The binder covers a largely helical surface on a PARP catalytic domain-containing protein from Schleiferilactobacillus, where leucines and tyrosines lie among positively charged side chains. All structures and binding outcomes here are computed, and none has been measured.

Target: MLIIGYHGTSFTNAREIVKYGFSADHFPRWTGDLGSGVYGYIQATDRPFATAEYNAAVYVALKADMHRLKPWSNRPKYGKPKTAVVQFKVDVYEDDVCDFTDYQPYDNFVELKARLGLYIHARMPFSPGASYRDNEDGWLIEYLIQKRLVHDYAVFQMDTYSPFVSRSSNFANGREICVRRLETISNLRLI

Starting 63-residue minibinder: RTVPEIMEALRRDPQFAEFLALLDAVAEAEAGDTDSPEGRRRLREAREALRDFLERNRGRLPF

Folding the sequences together gives this model.
């Protein structure tokens, strides 16, 4: 199956990605909520979400602006940082996608979180900075894969809520993927 | 794998098995007589053992 993803990042980083491709340097430092890999928004034709391109653009622009305004940042006097969106394609078999929009994977993960959450929380590394995102869910995924208890899927997919995309609801407002296998990614394009 | 199959495999992991044993000890102490000095001591000791395990294992992922 072919998935079209949209990755928001800095303009400088986006140019490097289009020229040289993604690498492990583009993974979240402390894993994301869906584990270690390249993150992007995808189109959800079955949900009333904004477009994947819009979600990626707004997410990264507002996240960069919020970071600039933090008390420890030297960025407030330099204005809003320039951001961009990289469109990419992922070619994978359907059974190599763990789709948390399906109730069975979702309910299994919720149950595993209930049974293992304290253990994972106690053992996971923490970001050294202030973080409202300890990314316990991502560390649970990595733990289960490392123990060979869950298949090492190429892609994890979930409907997520981002306050940077919309602040008016706690309901999911975007469909996200985490791509674990970089060789499945192609057709990188600056938007 | 199903959730029961995953949990069965994890019970064979010595570190996770110790965690489960510590959780069971706390649950047993909580279910017992917590109003007596002996009951309160047993509960305190079970909770301290679990806390010590969690502190010893903090920041030890990935394995």
């Amino acid at each position: 199956m072919l998935i079209i993803g949209y990755h928001g990042t800095s303009f400088t980083n986006a140019r490097e990605i289009v020229k040289y491709g993604f690498s492990a340097d583009h993974f979240p430092r402390w894993t994301g909520d869906l584990g270690s890999g390249v993150y992007g928004y995808i189109q959800a034709t079955d949900r009333p979400f904004a477009t994947a391109e819009y979600n990626a653009a707004v997410y990264v622009a507002l996240k960069a602006d919020m970071h600039r305004l933090k008390p420890w940042s030297n960025r407030p006097k330099y204005g809003k940082p320039k951001t961009a969106v990289v469109q990419f394609k992922v070619d994978v078999y359907e059974d190599d996608v763990c789709d948390f929009t399906d109730y069975q994977p979702y309910d299994n993960f919720v149950e595993l979180k209930a049974r293992l959450g304290l253990y994972i929380h106690a053992r996971m590394p923490f970001s050294p900075g202030a973080s409202y995102r300890d990314n316990e869910d991502g560390w649970l995924i990595e733990y289960l894969i490392q123990k060979r208890l869950v298949h090492d899927y190429a892609v994890f997919q979930m409907d997520t809520y981002s306050p940077f995309v919309s602040r008016s609801s706690n309901f999911a407002n975007g469909r996200e993927i985490c791509v674990r296998r970089l060789e499945t990614i192609s057709n990188l394009r600056l938007i | 794998r199903t959730v029961p199959e995953i949990m069965e495999a994890l019970r064979r992991d010595p570190q996770f098995a110790e965690f489960l044993a510590l959780l069971d000890a706390v649950a047993e102490a909580e279910a017992g007589d917590t109003d007596s000095p002996e009951g309160r001591r047993r509960l305190r000791e079970a909770r301290e053992a679990l806390r010590d395990f969690l502190e010893r294992n903090r920041g030890r992922l990935p394995f």

Substitutions are always in the binder, and the starting design is the current lead until it is replaced.

## Trial 1

Q: Up, down, or flat: how does L10F/P62E affect predicted binding?

A: Down. Binder L10, in helix 1, nestles against target L116, Y143 and L149, while loop residue P62 meets target Q146. Phenylalanine may crowd the first site, but the variant cannot be placed reliably.

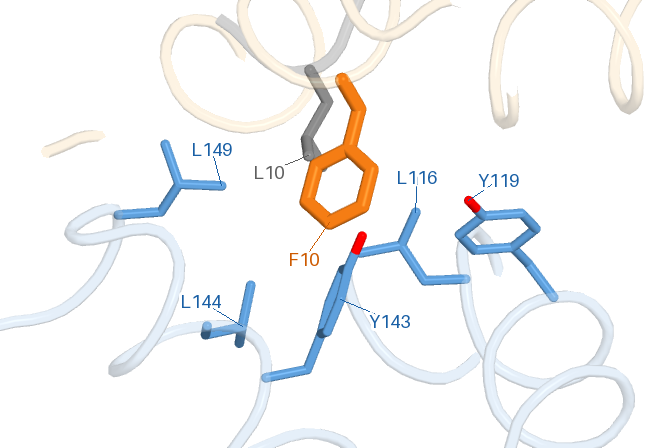
L10F near target L116, Y143 and L149, with the old side chain gray, the new orange and target residues blue. Only one of the repeated predictions is pictured each time, with dashes for its possible hydrogen bonds; the text goes by what most predictions agree on, which may be fewer bonds.

## Trial 2

Q: Suppose I6T/L61M were present. Would the predicted binding be poorer?

A: Yes, poorer. Threonine brings polarity where binder I6 touches the greasy target L112 and L149. Methionine adds flexibility where loop residue L61 meets target I120, R123, M124 and W139. The new contacts are uncertain.

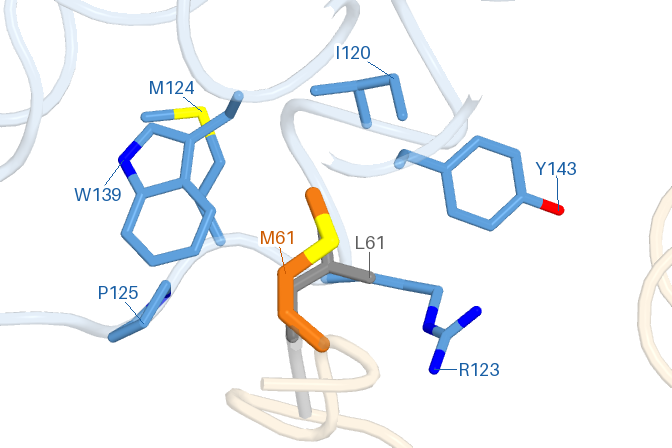
L61M near target I120, R123, M124 and W139.

## Trial 3

Q: Would Q15E/R58D be a gain or a loss for predicted binding?

A: A loss. In the binder's loops, Q15 hydrogen-bonds to target R123 and R58 rests against target F126. Both become acidic, and no dependable pose emerges to explain the decline.

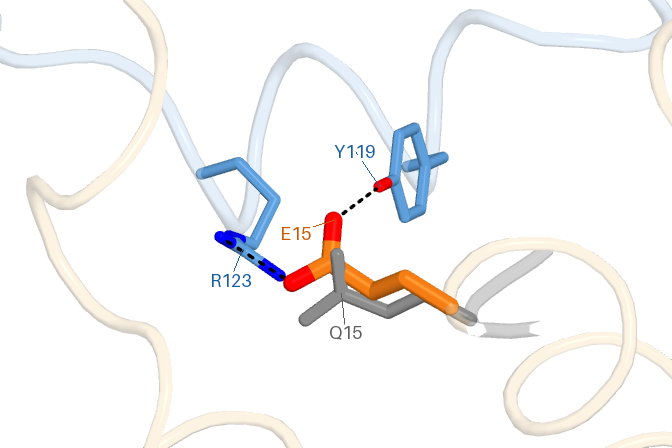
Q15E near target Y119 and R123.

## Trial 4

Q: If we introduce F19Y/R60K, should we expect binding to improve?

A: Yes, improvement is expected, and this becomes the current lead. In helix 2, binder F19 touches target L118 and Y119, whereas tyrosine retains only Y119. Binder K60 preserves a backbone hydrogen bond with target R123. These contacts leave the gain unexplained.

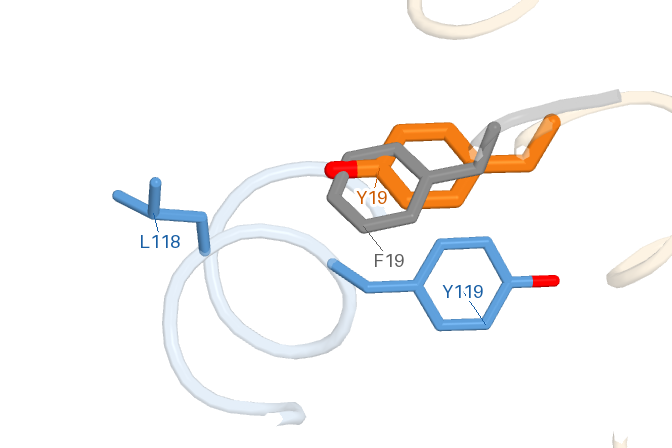
F19Y near target L118 and Y119.

## Trial 5

Q: Does F16N/Y19F move predicted binding up, down, or leave it flat?

A: Sharply down, with no trustworthy pose. Binder position 19 merely reverts, while loop residue F16 loses the ring that covers target L116 and Y119. Small, polar asparagine is probably a poor stand-in.

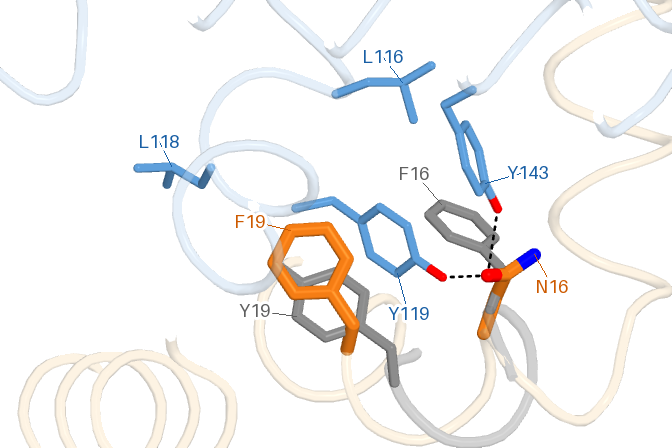
F16N/Y19F near target L116, L118 and Y119.

## Trial 6

Q: Suppose the binder carries M7R/F16L. Is it predicted to bind more poorly?

A: Yes, much more poorly. Binder M7 lies against target R115 and L116, so arginine might meet charge repulsion. Leucine keeps position 16 hydrophobic but removes its ring. With the pose unresolved, either could be responsible.

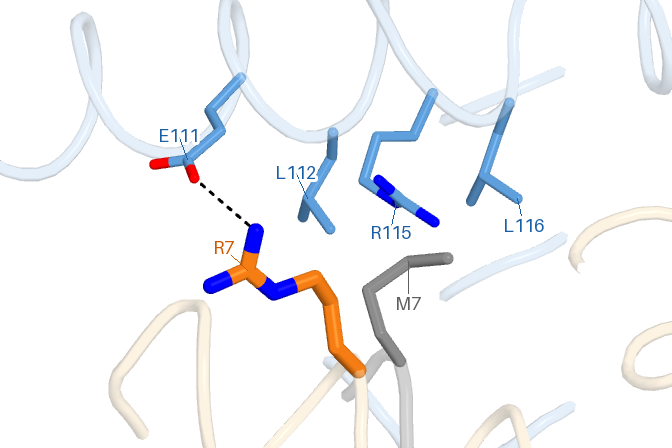
M7R near target R115 and L116.

## Trial 7

Q: Is Y19H/L61I a predicted gain or loss?

A: A large loss. Histidine offers target Y119 a smaller, more polar ring. Isoleucine branches closer to the backbone than binder L61, possibly upsetting its fit around target I120 and W139. The model cannot settle on a placement.

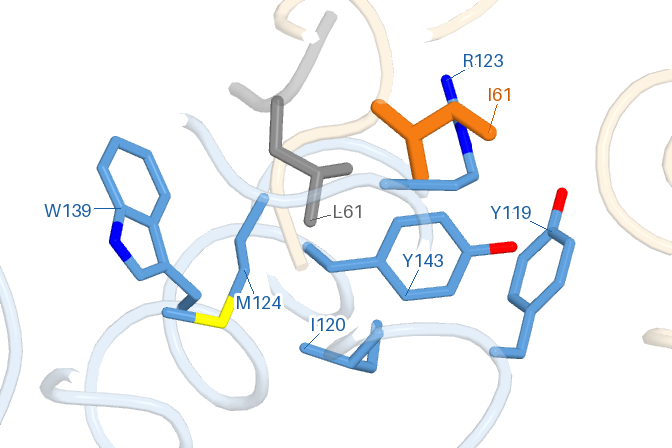
L61I near target I120, R123 and W139, with the variant overlaid on the earlier pose.

## Trial 8

Q: With R58Y/F63G, should we expect better binding?

A: No, expect a steep decline. In the current lead, binder R58 hydrogen-bonds to the backbone of target H121 and M124, which tyrosine may not reproduce. Terminal F63 only grazes target Q146, though glycine could loosen the tail. The resulting pose is doubtful.

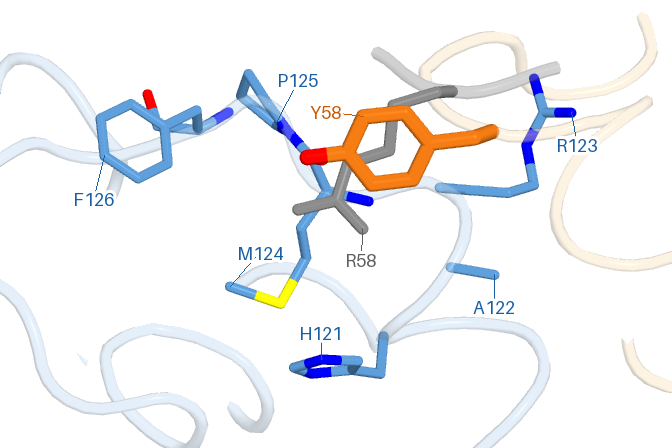
R58Y near target H121, R123 and M124.

## Trial 9

Q: Up, down, or flat: what is predicted for F16H/L54E?

A: Far down. Histidine makes the binder's ring beside target L116 and Y119 more polar, and glutamate puts a charge where helix 3 touches target A122. Both plausibly weaken hydrophobic contact, although no reliable pose confirms it.

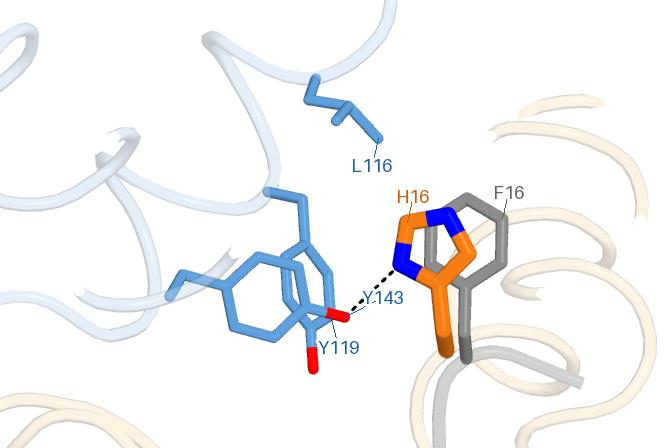
F16H near target L116, Y119 and Y143.

## Trial 10

Q: Suppose we make R1F/I6V. Does modelled binding get poorer?

A: Yes, poorer. Binder position 1 trades target L149 for N108, L112 and V150, with a backbone hydrogen bond to N108. Binder V6 still reaches target L112 and L149, and L61 adds a backbone bond with target R123. The extra contacts do not explain the decline; perhaps valine fills its space less well.

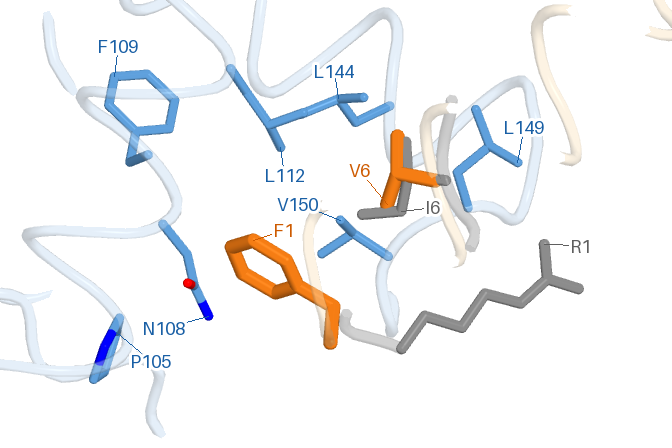
R1F/I6V near target N108, L112, L149 and V150.

## Trial 11

Q: Would Y19W/R58F bring a gain or a loss in computed binding?

A: A loss. Tryptophan adds bulk beside target Y119, and phenylalanine's side chain cannot replace the hydrogen bonds from binder R58 to the target backbone. Where either ring ends up is unclear.

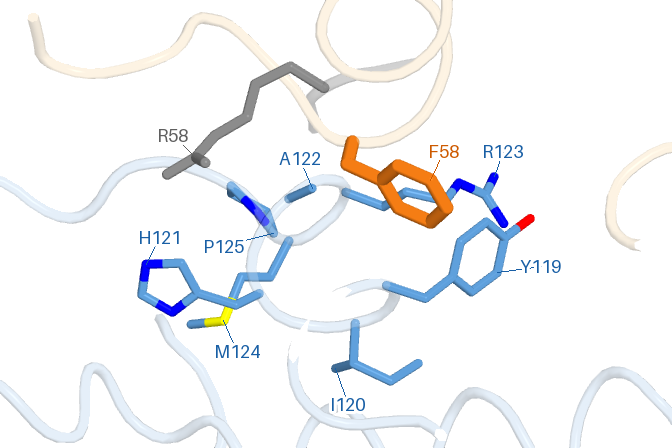
R58F near target H121, R123 and M124, with the variant overlaid on the earlier pose.

## Trial 12

Q: If we introduce M7F/G59R, is improvement expected?

A: No, expect a major decline, with no credible pose. A rigid ring replaces pliable methionine against target R115 and L116. Binder G59 shares a backbone hydrogen bond with target R123, possibly through a bend that glycine adopts most easily.

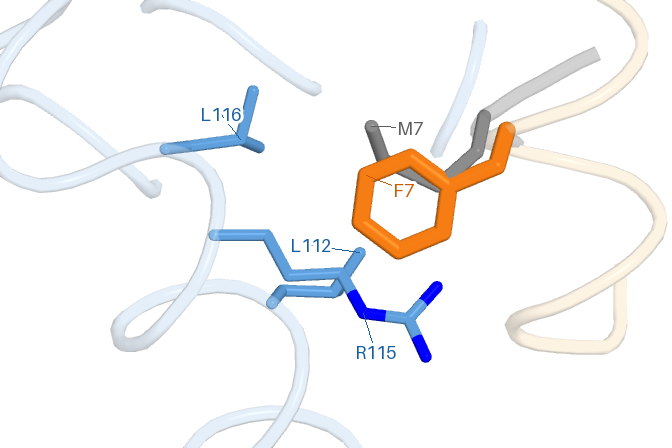
M7F near target L112, R115 and L116.

## Trial 13

Q: Is predicted binding up, down, or flat with Q15E/P62R?

A: Flat, so the current lead stays. Binder E15 turns a hydrogen bond with target R123 into a salt bridge. Binder P62 skims target W139, E142 and Q146, whereas R62 bonds through backbone to Q146. Binder L61 also gains a backbone bond with R123. The cost of shedding water may offset these polar contacts.

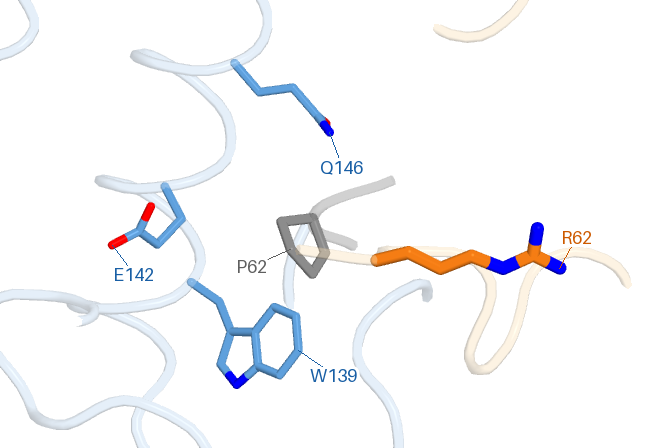
P62R near target W139, E142 and Q146.

## Trial 14

Q: Suppose L23F/L61P were present. Would we predict a poorer binder?

A: No, a much better one, which becomes the current lead. Binder L23 in helix 2 has no steady target contact, but phenylalanine reaches target R115, a pairing of ring and cation that is often favorable. Binder P61 leaves leucine's broad patch for target P125.

The interface also shifts elsewhere. Binder Q15 exchanges target R123 for hydrogen bonds with Y119 and K147, and binder Y19 bonds to the backbone of target R115. Binder L10 loses target Y143, and G59 loses its bond to R123. The gain may reflect this rearrangement, and neither substitution can take sole credit.

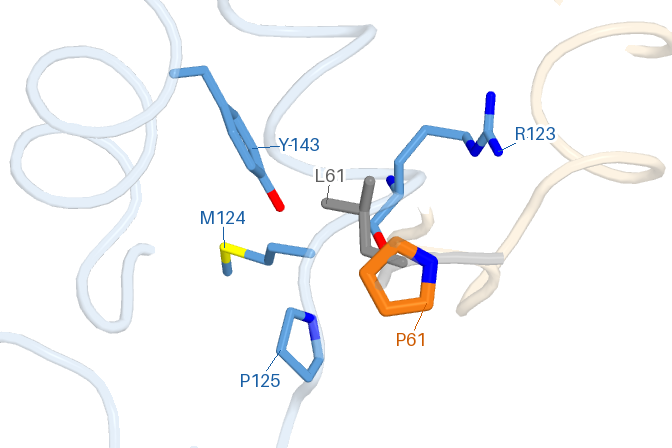
L61P near target R123, M124 and P125, with the old binder overlaid on the new pose.

## Trial 15

Q: For predicted binding, is L10Y/L54F a gain or a loss?

A: A heavy loss. Binder L10 fits against target L116 and L149, and binder L54 against target L118, Y119 and A122. Aromatic rings may be too bulky here, though the variant's placement is uncertain.

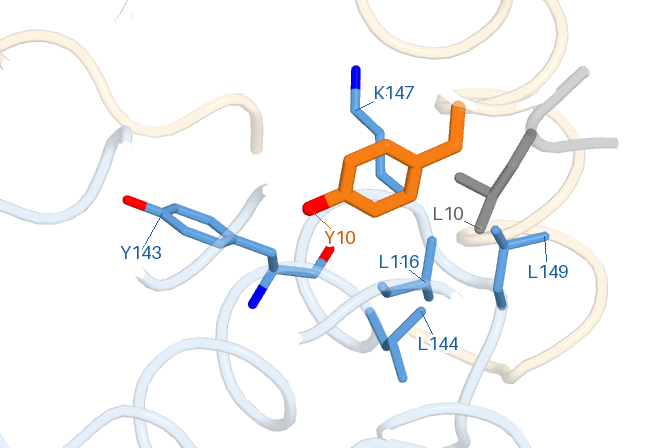
L10Y near target L116, Y143 and L149, with the variant overlaid on the earlier pose.

## Trial 16

Q: Should we expect K60R/P62L to improve binding?

A: Yes, improvement is expected, and both are kept. Binder position 60 retains its backbone bond to target R123. Binder P62 touches only R123, while leucine adds target Y119 and Y143 and a backbone hydrogen bond with R123, which proline, lacking an amide hydrogen, could not donate. Binder F63 also gains target K147. These additions probably help, though the substitutions are not tested separately.

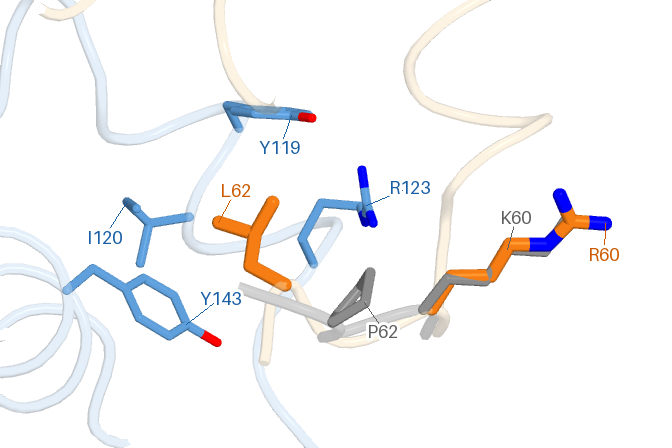
K60R/P62L near target Y119, R123 and Y143.

## What this target wants

The best design carries F19Y, L23F, L61P and P62L, with R60 restored. Its interface is confidently modelled, and its predicted binding is far better than at the start.

Final sequence: RTVPEIMEALRRDPQFAEYLALFDAVAEAEAGDTDSPEGRRRLREAREALRDFLERNRGRPLF

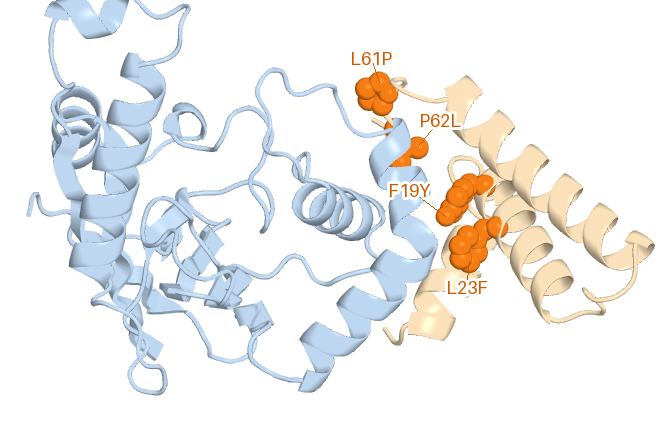
The final complex, with the target pale blue, the binder pale orange and side chains that differ from the start as orange spheres.

The predictions favor nonaromatic, hydrophobic side chains at binder I6, M7 and L10 against target L112, L116 and L149, and leucine at 54 against L118 and Y119. They favor aromatic F16, Y19 and F23 around target R115, L116 and Y119. Binder D13 and Q15 supply polar partners for target K147. In the binder's tail, G59 and R60 make backbone bonds with target A122 and R123, P61 meets target P125, and L62 lies against target Y119 and Y143.

Variants fare worse in the models when they replace F16, M7 or R58, shrink I6, put a ring at 10, or put histidine or tryptophan at 19. Extra polar contacts do not guarantee a predicted gain. Because every substitution is tested in a pair, these preferences remain inferences.